# Substitutions in a minibinder against the periostin FAS1 domain

The target is the FAS1 domain of mouse periostin.

Target sequence: EKSLHDKLRQDKRFSIFLSLLEAADLKDLLTQPGDWTLFAPTNDAFKGMTSEERELLIGDKNALQNIILYHLTPGVYIGKGFEPGVTNILKTTQGSKIYLKGVNETLLVNELKSKESDIMTTNGVIHVVDKLL

Starting binder sequence: MKDLEFLLSFLKIDQKSYKKMKSPTDQYINTEIQILIGEYIRDWIKENNKNGDPYKDKTLKKIKKYLEILYKLEKELAEIIEAMN

This is the structural model for those sequences.
């Protein structure tokens, strides 16, 4: 019986994302009650980023918060529940649109293939991505 | 080598970062996150150092020592939090 936050804490792949949540003062975001969809970036999503780029990423707290909130959408959207090949337009917590499409048992998020999808939690579902959205 | 330098930039080794944390619970959560990052880097270096790069070998030693410090700190913080209960 694990929340979105608990699931991320138990998997080393999300350690950078967790650090960003802390840096953005959003550490409690993923424990909030409700029905959420989280597009969780793995540490691989940050490959090729320099220390200078990391400083730019975290140097503006509002910008970092917007990036993080773009990865969270109100409502539970299970990849298996989408009509195959049909693009679904949702509005993220950040306020901008995100585009979801199920293709051949794979969830595409802004045309990026998820690495893993439909990870159920007590307060939502996680879809794993290897690139920042 | 940019990937390693980027990963290392997420380690919060200095006291300044910990000083901004207001409670032992916040310090404990941060310590747990630092352990996760350190363990990821340790495993990454092991997988990406088949040719025995001296810089990666040196860095691996530093990470292992850092993790030992973090494991002790996590245990101490857990005891403090339990006592506050």
């Amino acid at each position: 019986e694990k929340s979105l936050h608990d699931k991320l804490r138990q998997d080393k792949r999300f350690s950078i994302f967790l650090s960003l949540l802390e840096a953005a003062d959003l550490k409690d975001l993923l424990t909030q009650p409700g029905d959420w969809t989280l597009f969780a970036p793995t540490n691989d999503a940050f490959k090729g980023m320099t220390s200078e780029e990391r400083e730019l990423l975290i140097g503006d707290k509002n910008a970092l918060q917007n990036i993080i909130l773009y990865h969270l959408t109100p409502g539970v959207y299970i990849g298996k529940g989408f009509e195959p090949g049909v693009t679904n337009i949702l509005k993220t917590t950040q306020g901008s649109k995100i585009y979801l499409k199920g293709v051949n048992e794979t969830l595409l998020v802004n045309e990026l293939k998820s690495k893993e999808s439909d990870i159920m939690t007590t307060n939502g579902v996680i879809h794993v991505v290897d690139k920042l959205l | 080598m940019k990937d390693l330098e980027f990963l290392l930039s997420f380690l919060k080794i200095d006291q300044k970062s910990y000083k901004k944390m207001k409670s032992p619970t916040d310090q404990y959560i941060n310590t747990e996150i630092q352990i996760l990052i350190g363990e990821y880097i340790r495993d990454w270096i092991k997988e990406n150092n088949k040719n025995g790069d001296p810089y990666k070998d040196k860095t691996l030693k530093k990470i292992k020592k850092y993790l030992e410090i973090l494991y002790k700190l996590e245990k101490e913080l857990a005891e403090i939090i339990e006592a506050m209960n």

All structures and binding outcomes here are computed predictions, not measurements.

## Candidate 1: K2T and I29E

Together, K2T and I29E leave predicted binding as poor as before, so the starting sequence remains the working design. Binder position 2 lies in the N-terminal loop and position 29 in helix 2. Neither version of the binder can be placed reliably on the target, so there are no contacts to compare.

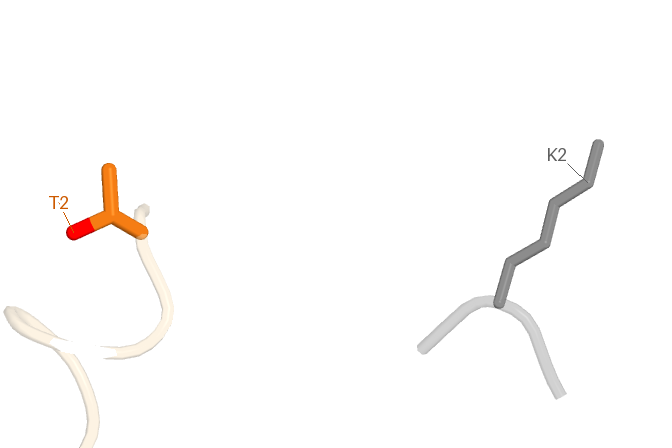
K2T, with the earlier binder overlaid on the new pose and no target residue near enough to draw; close-ups show old side chains in gray, new ones in orange and target residues in blue. The close-ups each come from a single predicted structure, whose polar contacts are dashed; some don't hold up in repeat predictions, and the text doesn't count them.

## Candidate 2: K2T and L36G

Pairing K2T with L36G is predicted to boost binding greatly, and both enter the working design. The binder now adopts a defined pose. Its Thr2 grazes target Arg54, while Gly36, in helix 2, lies just within reach of target Lys12, Ser15 and Asn43.

Neither new residue makes much contact. Removing the leucine side chain may let helix 2 settle against the target, but this candidate cannot separate the effects of the two substitutions.

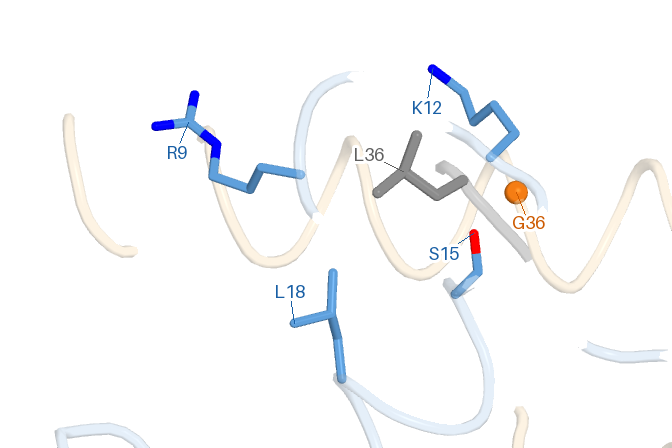
L36G beside target Arg9, Lys12, Ser15 and Leu18.

## Candidate 3: G36Y

G36Y is predicted to diminish binding sharply, so glycine stays. Tyr36 rests against target Lys12 and Ser15, and new contacts appear elsewhere, including a salt bridge from binder Asp26 to target Lys27. However, binder Glu32 loses its salt bridge to target Arg9, and binder Ile35 and Tyr40 no longer pack against target Lys12 and Asp44, respectively.

With both leucine and tyrosine appearing in poor designs, the likely explanation is that position 36 has little room. A large residue can add contacts of its own while displacing its neighbors.

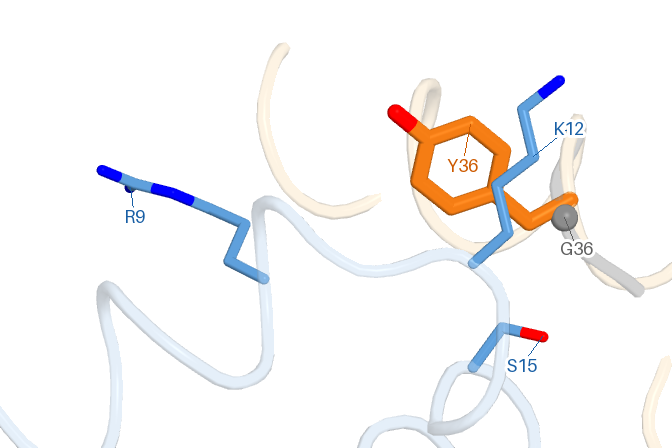
G36Y with target Arg9, Lys12 and Ser15.

## Candidate 4: K12N

With K12N, predicted binding is greatly diminished, and the working design is unchanged. The binder's Lys12, in helix 1, has no consistent target partner, yet the asparagine variant has no reliable pose. The contacts do not explain this. One possibility is that asparagine, a poorer helix former than lysine, unsettles helix 1.

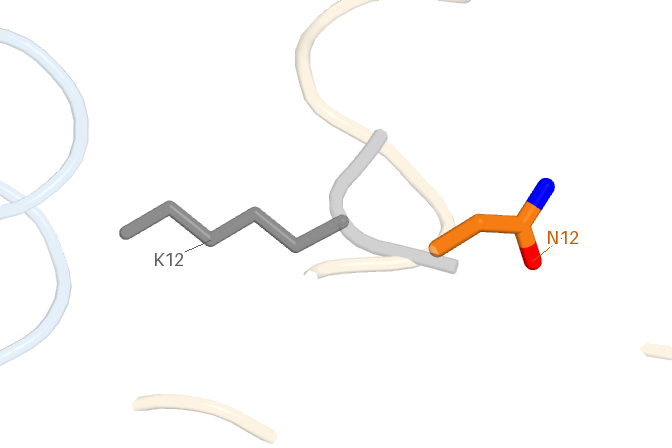
K12N, with the earlier binder overlaid on the new pose and no target residue in drawing range.

## Candidate 5: T2S and I37W

The combination of T2S and I37W is predicted to diminish binding substantially, and neither is kept. In the binder's loop, Ser2 brushes target Arg54 just as threonine does. In helix 2, Ile37 sits against target Ser15 and Ile16, whereas Trp37 lies against Ile16 and Ser19, with a hydrogen bond to Ser19 and a backbone hydrogen bond to Ser15.

Despite these additions, binder Phe6 leaves target Phe46, binder Phe10 leaves target Leu57, and binder Glu32 loses its salt bridge to target Arg9. The bulky indole may shift the binder, although a contribution from T2S cannot be excluded.

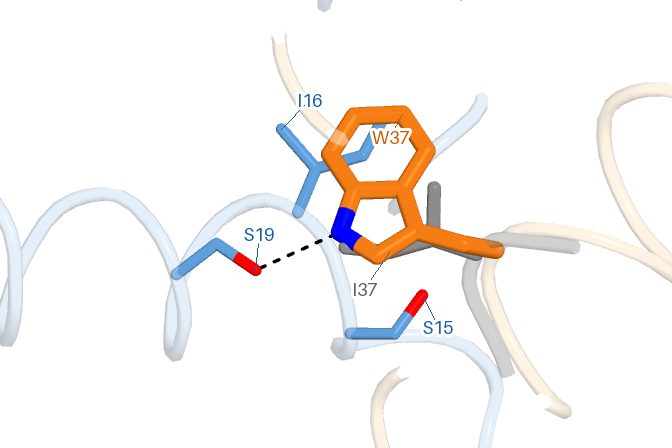
I37W next to target Ser15, Ile16 and Ser19.

## Candidate 6: I33T

I33T is predicted to boost binding and joins the working design. On binder helix 2, Ile33 contacts target Leu18 and Ser19, while Thr33 nestles against Ser15 and Ser19. Helix 1 also engages more closely: binder Phe10 reaches target Phe46, binder Ile13 meets target Ile58, and binder Asp14 hydrogen-bonds to target Ser19. Binder Ile35 gives up its contact with target Lys12.

Threonine is smaller and more polar than isoleucine. It plausibly suits this serine-lined patch and lets the neighboring helix approach the target's hydrophobic residues.

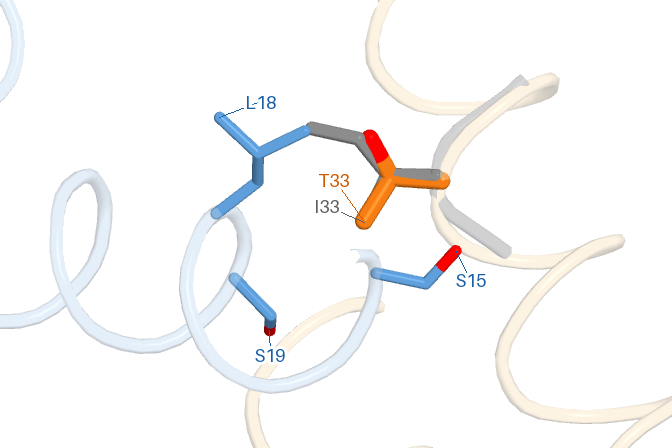
I33T among target Ser15, Leu18 and Ser19.

## Candidate 7: I29E

On its own, I29E leaves predicted binding about level and is not carried forward. Ile29, in binder helix 2, leans on target Arg9. Glutamate preserves that contact and adds salt bridges to target Arg9 and Lys27. Meanwhile, the binder's N-terminal contacts rearrange, and its Phe6 and Phe10 both lose target Phe46.

The charge pairing may be offset by the lost aromatic packing. Exposed salt bridges also tend to yield little, since water already solvates the separated charges well.

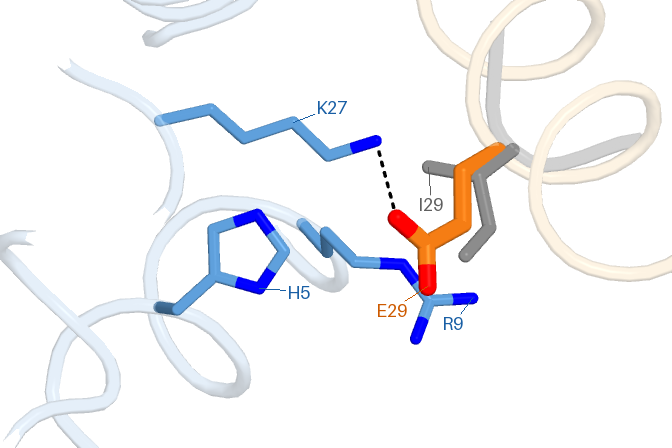
I29E near target His5, Arg9 and Lys27.

## Candidate 8: Y40Q

Y40Q is predicted to diminish binding greatly, so tyrosine remains. Tyr40, on binder helix 2, lies across target Ile16, Asn43 and Asp44 and hydrogen-bonds to Asp44. Glutamine retains only the Asn43 contact. Farther away, binder Phe10 separates from target Phe46 and Leu57.

A flexible, polar side chain probably cannot replace the broad surface of the ring, particularly against the target's nonpolar Ile16.

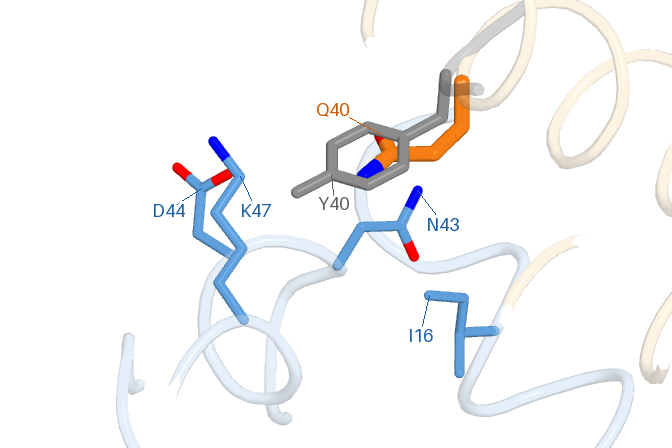
Y40Q with target Ile16, Asn43, Asp44 and Lys47.

## Candidate 9: W44E

For W44E, the prediction is strongly diminished binding, and the substitution is dropped. Trp44, in binder helix 2, only skims target Lys47. Glu44 packs against that lysine and forms a salt bridge with it, but also brings a negative charge close to target Asp44.

Binder Ser17 gains a hydrogen bond to target Glu22, yet binder Phe6 and Phe10 lose target Phe46, and Phe10 also loses target Leu57. Repulsion and disturbed hydrophobic packing may together outweigh the new polar contacts.

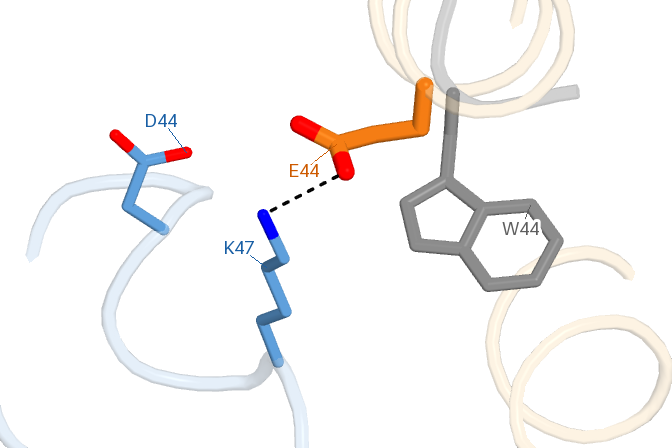
W44E beside target Asp44 and Lys47.

## Candidate 10: Y40N

Y40N is predicted to diminish binding by a wide margin and is not adopted. Binder Asn40 makes only glancing contact with target Ile16 and Asn43, and tyrosine's interactions with target Asp44 disappear. Binder Phe10 again comes away from target Phe46 and Leu57. Like glutamine, this shorter amide seems unable to fill the space occupied by the ring.

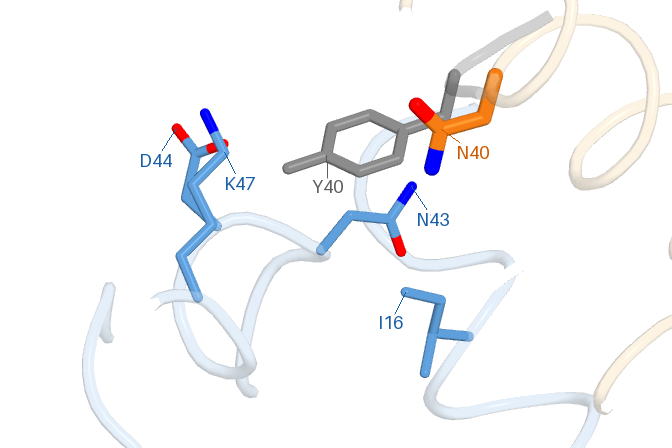
Y40N alongside target Ile16, Asn43, Asp44 and Lys47.

## Candidate 11: I13V and Y40K

Introducing I13V with Y40K greatly diminishes predicted binding, and the working design keeps both original residues. No dependable pose emerges. Valine shortens the helix 1 side chain that touches target Ile58, while lysine replaces the ring that covers target Ile16, Asn43 and Asp44.

The other results at binder position 40 make loss of the ring a reasonable suspect, but neither substitution is tested alone.

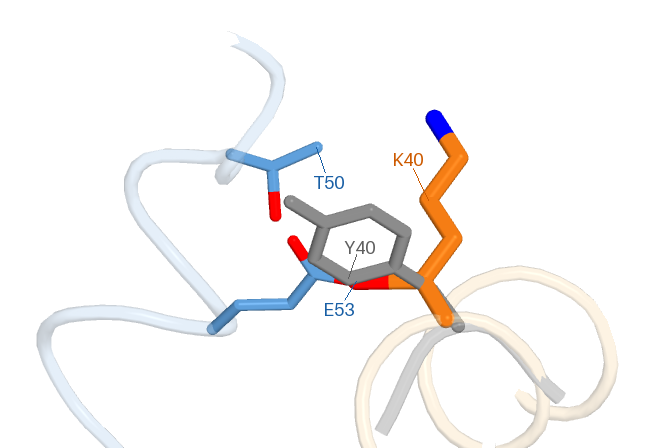
Y40K, with the earlier binder overlaid on the new pose, near target Thr50 and Glu53.

## Candidate 12: D14A

D14A is predicted to boost binding slightly and is carried forward. Asp14, in binder helix 1, packs against and hydrogen-bonds to target Ser19, which Ala14 scarcely reaches. Elsewhere, binder Asn30 gains a hydrogen bond to target Glu22.

Alanine favors helices and avoids the cost of partly burying a charge. Those properties, along with the new hydrogen bond, may just outweigh what aspartate provides.

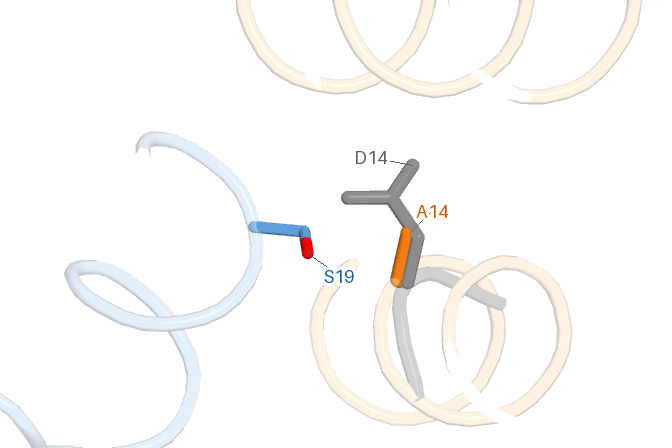
D14A next to target Ser19.

## Candidate 13: M1L

M1L makes little difference to predicted binding, so methionine stays. At the tip of the binder's N-terminal loop, Met1 rests on target Arg54 and Ile58. Leu1 trades that packing for a backbone hydrogen bond to Arg54. Chain ends are often mobile, which may explain why either arrangement serves.

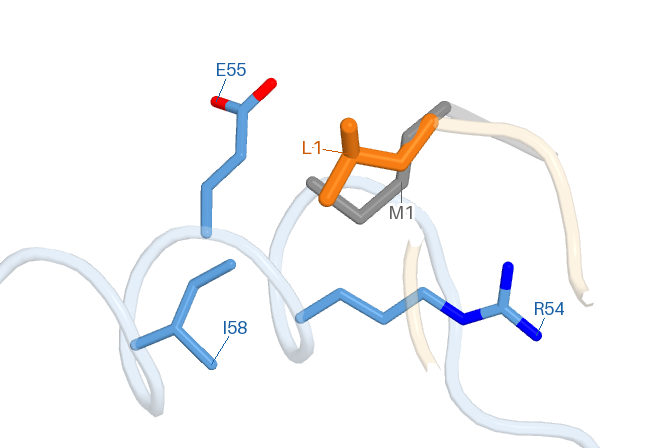
M1L with target Arg54, Glu55 and Ile58.

## Candidate 14: K62D

After K62D, predicted binding is essentially unchanged, and the working design retains lysine. Position 62 is in binder helix 3, where neither residue makes lasting contact with the target. Binder Met1 loses its packing against target Arg54, at no evident cost. The charge reversal is probably tolerated because it lies outside the interface.

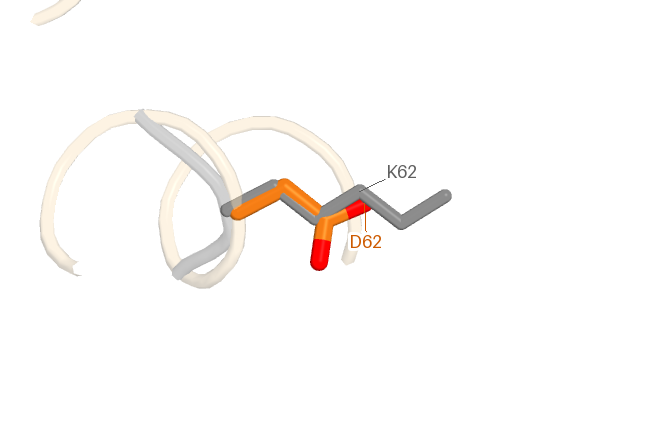
K62D, with no target residue close enough to show.

## Candidate 15: Y40A

Y40A is predicted to diminish binding severely and is set aside. The binder takes a different pose, in which Ala40 meets target Ser19, Glu22 and Ala23 instead of tyrosine's partners Ile16, Asn43 and Asp44. That relocation suggests the ring helps fix where helix 2 sits on the target.

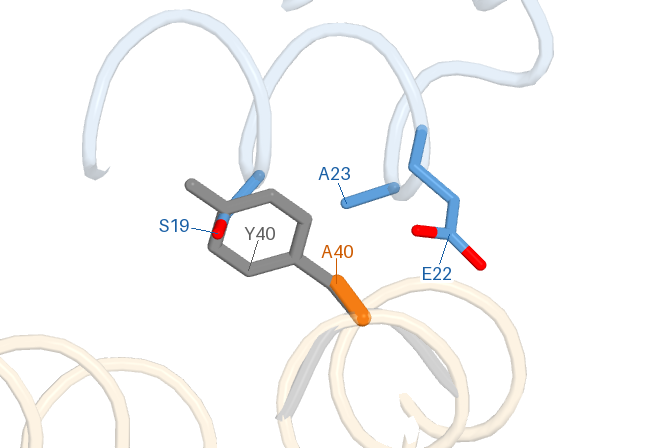
Y40A, with the earlier binder overlaid on the new pose, beside target Ser19, Glu22 and Ala23.

## Candidate 16: F6L and N30R

Made together, F6L and N30R are predicted to diminish binding greatly, and neither is retained. Phe6, in binder helix 1, fits among target Phe46, Met49, Arg54, Leu57 and Ile58. Leucine reaches only Arg54 and Ile58. In binder helix 2, Arg30 replaces asparagine's hydrogen bond to target Glu22 with a salt bridge, but comes close to the positive charge of target Lys27.

Binder Met1 and Ile13 also lose target Ile58. An underfilled hydrophobic pocket, charge repulsion or both could account for the result.

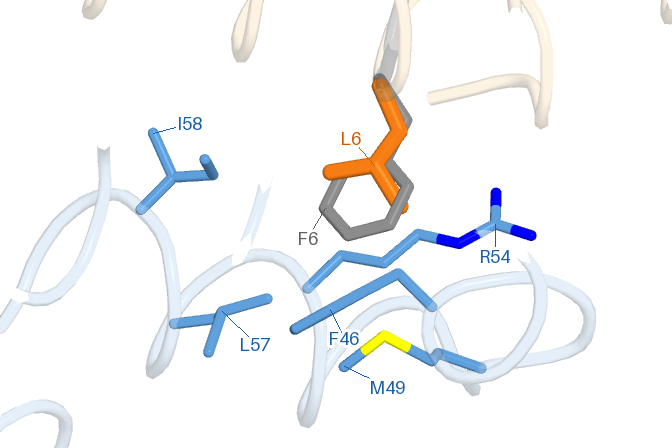
F6L amid target Phe46, Met49, Arg54, Leu57 and Ile58.

## Candidate 17: Y40Q

Y40Q, now in a working design containing Ala14, is again predicted to diminish binding sharply and is discarded. This time the binder has no trustworthy placement, so no contacts can be compared with those of Tyr40. Glutamine appears to be a poor replacement with either residue at binder position 14.

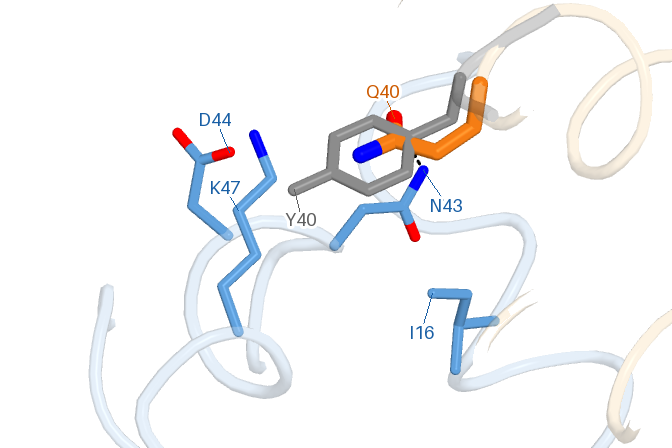
Y40Q near target Ile16, Asn43, Asp44 and Lys47.

## Candidate 18: I37F

With I37F, binding is predicted to diminish greatly, so isoleucine is kept. Binder Ile37 fits against target Ser15 and Ile16, whereas the phenylalanine variant has no well-defined pose. Taken with the earlier tryptophan candidate, this single substitution suggests that the site accommodates a branched aliphatic side chain more readily than a large ring.

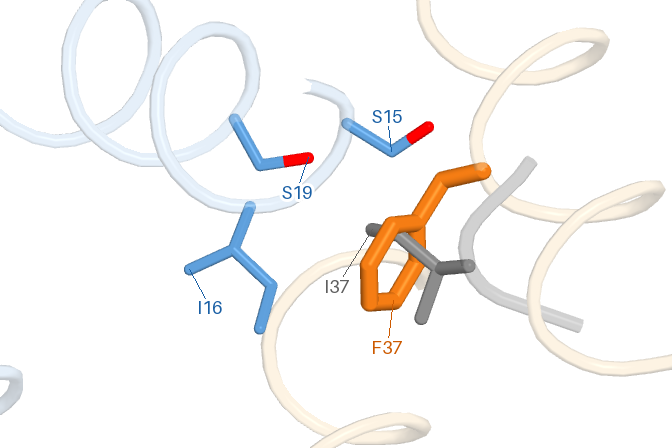
I37F beside target Ser15, Ile16 and Ser19.

## Candidate 19: Y40F

Y40F holds predicted binding about steady, and the working design keeps tyrosine. Binder Phe40 cannot make the hydroxyl's hydrogen bond to target Asp44, but still covers target Ile16, Asn43 and Asp44. Both it and binder Trp44 now pack against target Lys47, while binder Met21 loses target Glu22.

Set beside glutamine, asparagine and alanine, phenylalanine indicates that the aromatic ring is what matters here and that the hydrogen bond is probably dispensable.

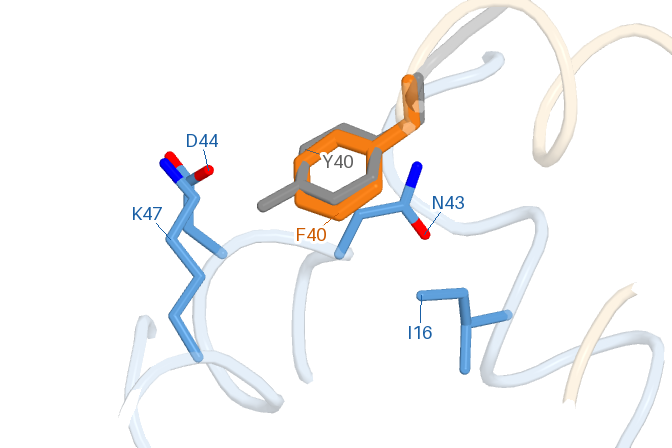
Y40F with target Ile16, Asn43, Asp44 and Lys47.

## The resulting design

The best design overall is candidate 12, which carries K2T, D14A, I33T and L36G. It is predicted to bind far better than the starting sequence, and its interface is modelled with confidence.

Final binder sequence: MTDLEFLLSFLKIAQKSYKKMKSPTDQYINTETQIGIGEYIRDWIKENNKNGDPYKDKTLKKIKKYLEILYKLEKELAEIIEAMN

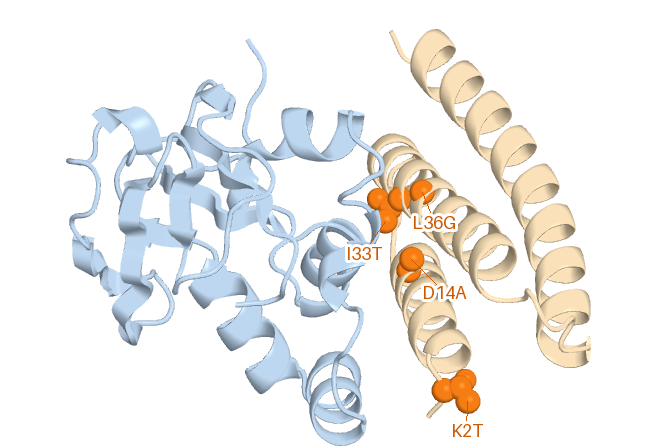
The whole final complex, with the target in pale blue, the binder in pale orange and side chains that differ from the start as orange spheres.

## What this target wants from a binder

On binder helix 1, the predictions favor large hydrophobic side chains. Phe6 occupies the target patch formed by Phe46, Met49, Arg54, Leu57 and Ile58. Binder Phe10 meets target Ile16, Leu20, Phe46 and Leu57, and binder Ile13 covers target Ile58. None is substituted alone, but several poor candidates lose part of this packing. At position 14, alanine is slightly preferred to aspartate.

On helix 2, the predictions favor a close match of size to site: an aromatic ring at 40, isoleucine at 37, glycine at 36 and a small, polar threonine at 33. Together these follow the target surface around Ser15, Ile16 and Ser19 and extend to Asn43 and Asp44.

Polar contacts surround this core in the model. Binder Asp3, Asp26 and Glu32 form salt bridges with target Arg54, Lys27 and Arg9, respectively, and binder Asn30 hydrogen-bonds to target Glu22. Further charge pairing at binder position 29 brings no predicted benefit, and the substitutions at positions 1 and 62 are similarly neutral.

The predictions argue against bulk at binder position 36, aromatic rings at 37, loss of the ring at 40, glutamate at 44 and asparagine at 12. Overall, they favor preserving the hydrophobic packing of both helices over adding a local salt bridge or hydrogen bond at its expense.